Client: An arginine on a strand of the target stands out, a positive charge in a site of mostly nonpolar and small polar residues. The target is a Streptomyces helix-turn-helix transcriptional regulator, possibly just one domain.

Target sequence: MSGTAGGSGGGTVAADPYAKGFAAQEAAPGGGFTGIDPDGPAFLASLGGLVGKSGAAVDVVLPGRPAEARQMCAALLRLLRADRIAELRLLRTTAAPAGGTARDLAPDPECTARLRVTDTPIPEVVIVNGRSALVRSGGPSGRRASLVHAPDVVGTLQALFSGVWRTAVPADGPRGDPAFELSEGAYRVLRQMCTGDTDTAAARELSISVRTYRRHAAEILRVLGVTSRFQAGVRAMELGLLSSCGPLR

Starting binder: MMTGREFKRWYEDFLKATEGRRIEDRLYDLILALGEISPSHSPSLIKKAIFLLNSGSNDTDIFLDFD

The predicted pose of the binder on its target:
Amino acid sequence: MSGTAGGSGGGTVAADPYAKGFAAQEAAPGGGFTGIDPDGPAFLASLGGLVGKSGAAVDVVLPGRPAEARQMCAALLRLLRADRIAELRLLRTTAAPAGGTARDLAPDPECTARLRVTDTPIPEVVIVNGRSALVRSGGPSGRRASLVHAPDVVGTLQALFSGVWRTAVPADGPRGDPAFELSEGAYRVLRQMCTGDTDTAAARELSISVRTYRRHAAEILRVLGVTSRFQAGVRAMELGLLSSCGPLR
Amino acid sequence: MMTGREFKRWYEDFLKATEGRRIEDRLYDLILALGEISPSHSPSLIKKAIFLLNSGSNDTDIFLDFD
Repeated sequence: MSGTAGGSGGGTVAADPYAKGFAAQEAAPGGGFTGIDPDGPAFLASLGGLVGKSGAAVDVVLPGRPAEARQMCAALLRLLRADRIAELRLLRTTAAPAGGTARDLAPDPECTARLRVTDTPIPEVVIVNGRSALVRSGGPSGRRASLVHAPDVVGTLQALFSGVWRTAVPADGPRGDPAFELSEGAYRVLRQMCTGDTDTAAARELSISVRTYRRHAAEILRVLGVTSRFQAGVRAMELGLLSSCGPLR
Repeated sequence: MMTGREFKRWYEDFLKATEGRRIEDRLYDLILALGEISPSHSPSLIKKAIFLLNSGSNDTDIFLDFD
């Protein structure tokens, strides 16, 4: 059997027969794994099927793609409001690969209340009752998803999740996820502040007054809990709000 | 049942086969591969493999402490 697996540069590399699982999207028979459609309603339907009728404990690493994260949150909230989920823990990574920000990924306040943010890389996963998991590989080379029932694997995934979640930063805490506390205007100013332009040039680029620009800059300092624009850039990069900041180079 | 030495070699083959991939994609592939061989392994080896890859370490000698 031959399969495809990622190699250098994001391409696929033929695996030797000994390493079939490295290249294949399908789980081996009897291994407690089932390949599933990674996209759209089929993936969310699998989540609903695993949760069952009531009382599930669910651990989720949110998708990096903003539309998928929003769809996932909506589905989870429906299950929570229907009492099919009793306990819900949400993680977001700051290294989201799809180019979204925290604000784009989990806009709903009820999701934010259950959300923590981490810089630890961890795959997109949904763990239900510590017994079953949906795992999805994101990325441009091809998407794959599997339903996992293998007890030792699911238990280890839950242990990994719990360890990461315990030290992750609550999105709605005193230092919460700043993406949810910044006004839209302030968020646009944050991105412009890192270009190195003067306040006058930056305000012109954003089509706002210098006074409005400076008001938003003050809001950013307050929300990020810092006292200088240099510190704001550093903090913003730490939180995954920005990918780079020219003045901090 | 795989010995620690056999598991180390298997894991090293996995590392070569997935080189250059994003860590999240490598973890996904590792999870699938462990599921294919899971009945043959202790929970300790499975845990070590997942945490080793997630940490970014290549210290595969960690598997040699298992028999």

Consultant: That is target R144, which forms a salt bridge with D29 on the binder's second helix. Every structure and binding effect we discuss is a computational prediction, not a measurement.

Client: The first step changes the binder: M to E at position 2, L to P at 32 and L to F at 34. What happens?

Consultant: Predicted affinity falls sharply, and the variant has no reliable placement. In helix 2, L32 originally rests against target F33 and L34 grazes target V153, while loop residue M2 brushes target Y18. Proline may disrupt the helix, though the changes are not separated. The start remains our template, the best design so far.

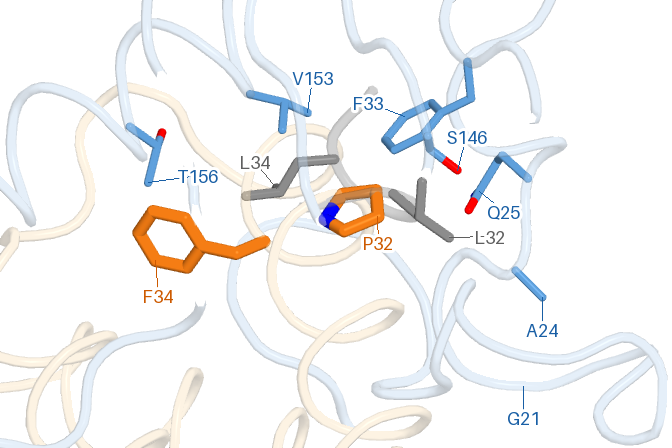
L to P at 32 and L to F at 34 near target F33 and V153, with old side chains gray, new ones orange and target residues blue. Here and below, any dashes link polar atoms that lie close in one sampled model; the discussion ignores those that don't recur across predictions.

Client: What about R to V at position 9 and W to V at 10, in helix 1?

Consultant: Predicted binding is essentially unchanged, so the template stays. Position 9 has no lasting contact either way. W10 lies against target Y18 and F22, and V10 against G21 and F22. The binder shifts, and its F7 and F14 gain aromatic contacts that may compensate.

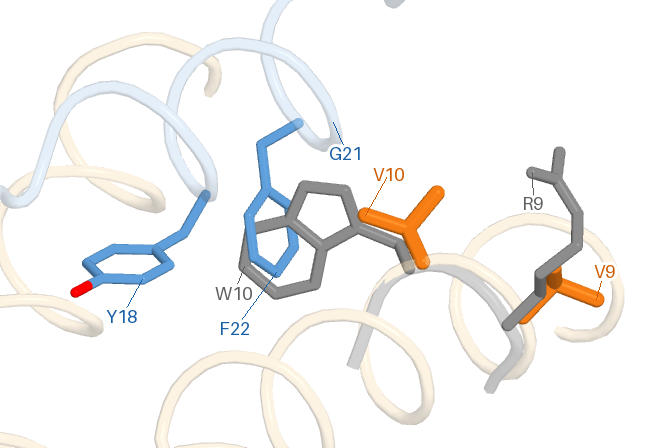
W to V at 10 and R to V at 9, with target Y18, G21 and F22.

Client: And R to L at position 21, R to S at 22 and G to A at 35?

Consultant: These are predicted to stabilize the complex greatly, and all three enter the template. Replacing loop residue R21 removes a positive charge near target R144, and neither new loop residue holds a contact. In helix 2, A35 sits against target G32 and F33, where glycine made only glancing contact. The binder shifts, and its D25 gains a salt bridge to R144. Less repulsion and a steadier helix could both contribute.

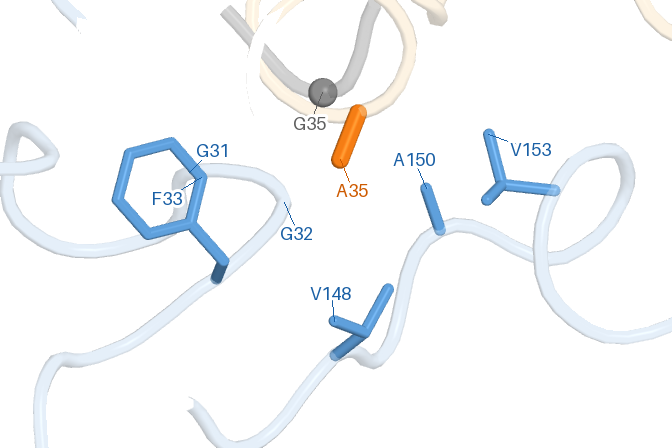
G to A at 35 beside target G32 and F33.

Client: Next is E to Q at position 24, A to L at 35 and P to H at 43.

Consultant: The calculation strongly disfavors this step. Position 24 stays peripheral and 43 still meets target D152, but L35 reaches target F33 and V148. The binder moves: D25 loses its bonds to target S137 and R144, and Y28 its hydrogen bond to the target A145 backbone. Leucine's bulk may displace helix 2.

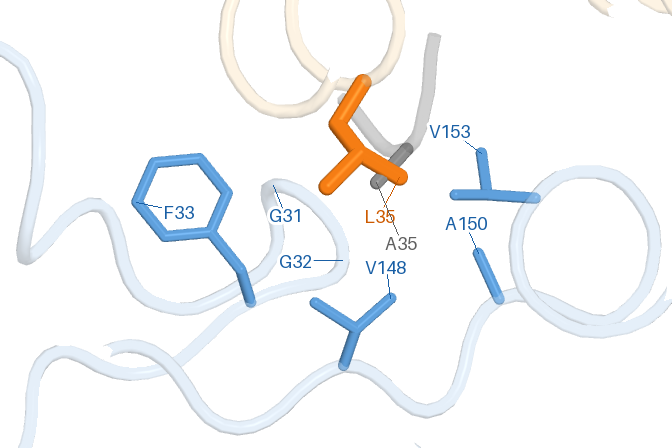
A to L at 35 among target G32, F33 and V148.

Client: How do F to W at position 14 and I to A at 31 fare?

Consultant: That variant is expected to be a much weaker binder, with no dependable pose. In the template, F14 in helix 1 touches target F22, and I31 in helix 2 nestles against target V135 and L157. Alanine probably leaves a hydrophobic gap, and tryptophan may fit poorly too.

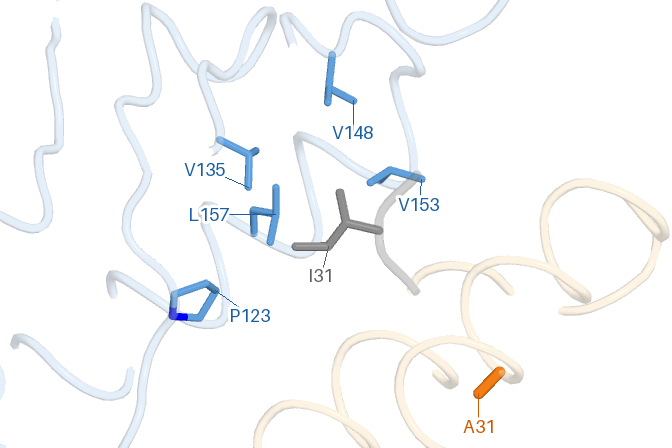
I to A at 31, overlaid on the template's pose, with target V135 and L157.

Client: Y to N at position 28, with L to Q at 32?

Consultant: Predicted binding is far weaker, and no clear arrangement emerges. Binder Y28 spans target strand residues 135 to 137 and 144 to 146, hydrogen bonding to S146 and the A145 backbone. Binder L32 covers target F33 and S146. Two polar amides presumably cannot replace that broad packing.

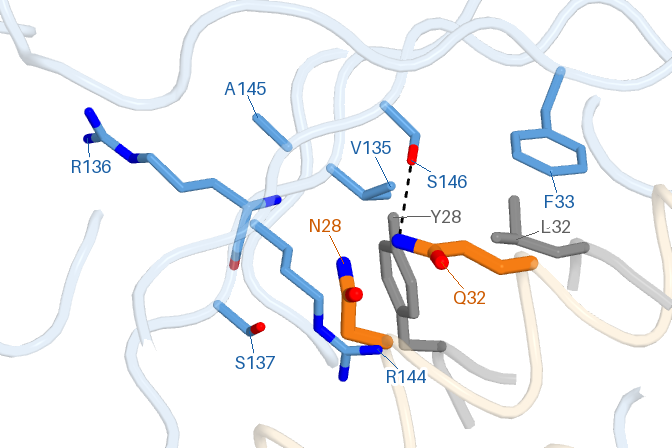
Y to N at 28 and L to Q at 32, with target F33, V135 and S146.

Client: Suppose we take E to M at position 19, Y to D at 28 and I to F at 50.

Consultant: Together they are predicted to destabilize the complex severely, leaving its geometry uncertain. Loop residue E19 has no regular partner, while I50 in helix 3 leans on target T156. Losing the tyrosine ring is a likely cause, though phenylalanine could also crowd the interface.

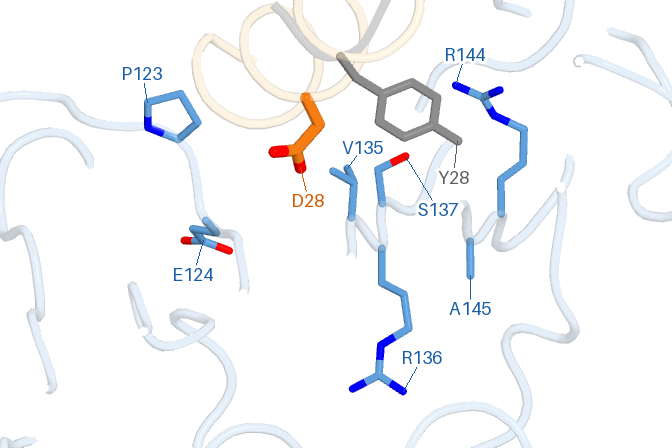
Y to D at 28 near target V135, S137 and R144.

Client: What of Y to H at position 28, P to N at 43 and I to L at 46?

Consultant: Predicted affinity falls a long way. Yet H28 keeps tyrosine's packing partners and hydrogen bonds to target S137 and S146, though not A145. In helix 3, N43 trades packing against target D152 for a hydrogen bond to target T156, which L46 also reaches. The pose shifts, but these contacts do not explain so large a loss.

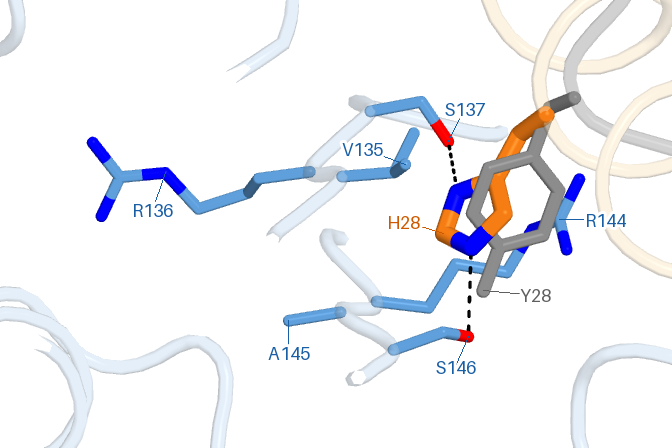
Y to H at 28 with target S137, A145 and S146.

Client: Then L to D at position 34, I to L at 50 and F to W at 51?

Consultant: This step is heavily disfavored by the calculation, and no trustworthy pose results. Template I50 and F51 lie along a target helix at T156, with F51 also reaching L160. L34 only skims target V153, so aspartate there might instead harm the binder's own fold.

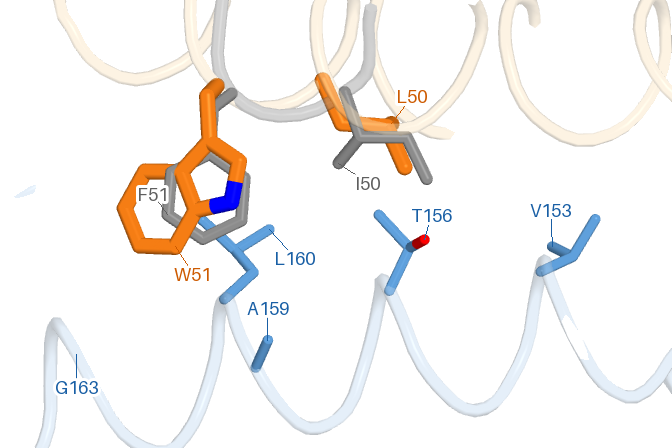
F to W at 51 and I to L at 50, facing target T156 and L160.

Client: And Y to R at position 28 with S to D at 38?

Consultant: Predicted binding is much weaker, and the binder cannot be placed with confidence. S38, in helix 2, hardly reaches target A150. Arginine at 28 gives up the aromatic ring and would put positive charge beside target R144, both plausible costs.

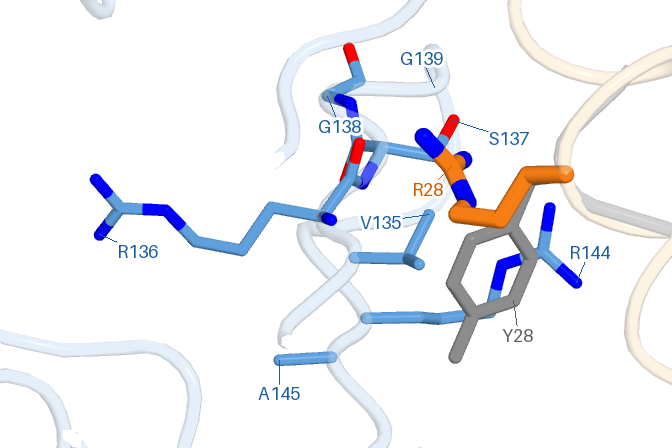
Y to R at 28, overlaid on the template's pose, near target S137 and R144.

Client: How about I to Y at position 23 and A to L at 33?

Consultant: Predicted affinity rises, and both changes join the template. Neither old helix 2 residue keeps a contact. Now L33 reaches target A19 and F22, while Y23 brushes target P121. Added hydrophobic coverage may explain the gain, but neither change can claim it alone.

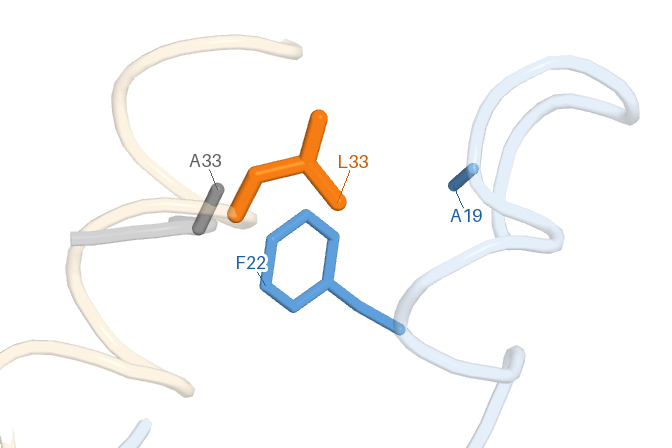
A to L at 33 with target A19 and F22.

Client: What does L to M at position 27 do by itself?

Consultant: It is predicted to stabilize the complex and is carried forward. Both side chains reach from helix 2 to target P123, but binder Y23 now lies against target I122 and hydrogen bonds to its backbone. Flexible, unbranched methionine may let that neighbor settle.

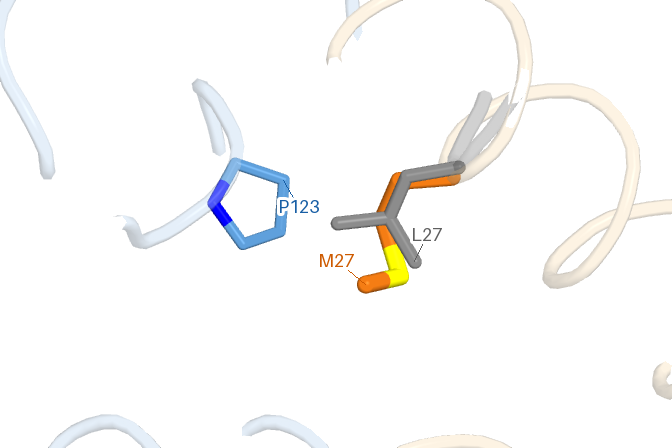
L to M at 27 beside target P123.

Client: Now D to V at position 25 and I to L at 50?

Consultant: Expect a far weaker binder. D25 hydrogen bonds to target S137 and S141 and pairs with R144, none of which valine's side chain can do. The binder adopts a different pose, with V25 on target P121 and L50 on target D152 and V153 instead of T156. That suggests the aspartate helps set the orientation.

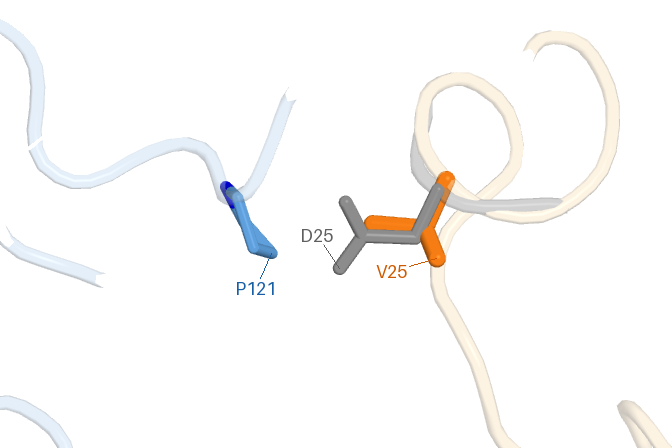
D to V at 25 near target P121, with the template overlaid on the variant's pose.

Client: And D to F at position 13 alone?

Consultant: Predicted affinity holds about level, so the template is unchanged. F13 reaches from helix 1 to target F22, where aspartate has no persistent contact. An extra contact need not bring a benefit.

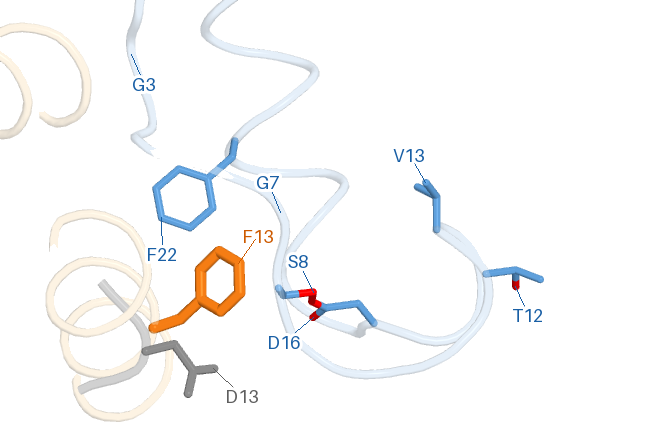
D to F at 13 with target D16 and F22.

Client: What if D to F at position 13 comes with E to Y at 24 and A to K at 35?

Consultant: The calculation disfavors that by a wide margin. F13 again meets target F22, Y24 turns glancing contacts with target A96 and P97 into packing, and K35 leaves target G32 for V148 and A150. The binder shifts, losing hydrogen bonds from Y23 to target I122 and from D25 to target S141. Since F13 alone is neutral, suspicion falls on the other two.

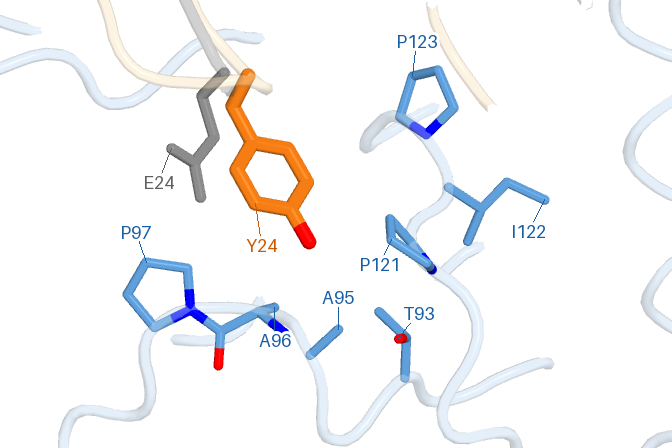
E to Y at 24 among target A96, P97 and P123.

Client: What about D to N at position 29, I to T at 50 and F to W at 51?

Consultant: Predicted affinity falls steeply, with no credible pose. Asparagine lacks the charge that pairs D29 with target R144. Threonine offers target T156 less nonpolar surface, and tryptophan may not fit where F51 meets target T156, A159 and L160. Any of these could matter.

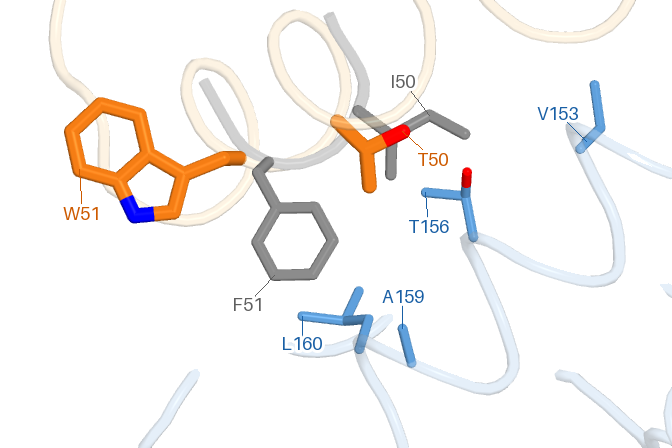
F to W at 51 and I to T at 50, overlaid on the template's pose, with target T156, A159 and L160.

Client: Which design ranks highest overall?

Consultant: The one carrying L21, S22, Y23, M27, L33 and A35. Its predicted binding is far stronger than the start's, and its interface is modelled with confidence.

Its sequence: MMTGREFKRWYEDFLKATEGLSYEDRMYDLILLLAEISPSHSPSLIKKAIFLLNSGSNDTDIFLDFD

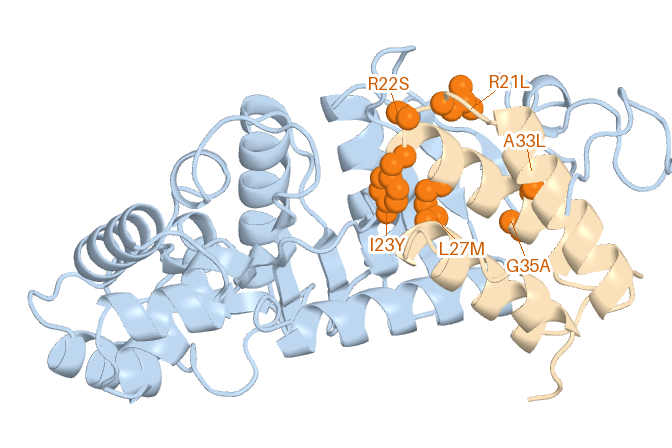
The whole final complex, target pale blue and binder pale orange, with side chains that differ from the start as orange spheres.

Client: So what does this target want from a binder?

Consultant: The predictions favor an interface centered on helix 2: Y28 across the target strands, acidic D25 and D29 around target R144, and hydrophobic I31, L32 and L33. They prefer methionine to leucine at 27, alongside Y23, and a small alanine at 35. On helix 3, they favor keeping nonpolar I46, I50 and F51 against the target helix, while positions 9, 10 and 13 look tolerant.

They argue against positive charge near target R144, replacing Y28, bulk at 35, proline within helix 2 and neutralizing either acid. Most of these changes come in groups, so their individual effects remain inferences.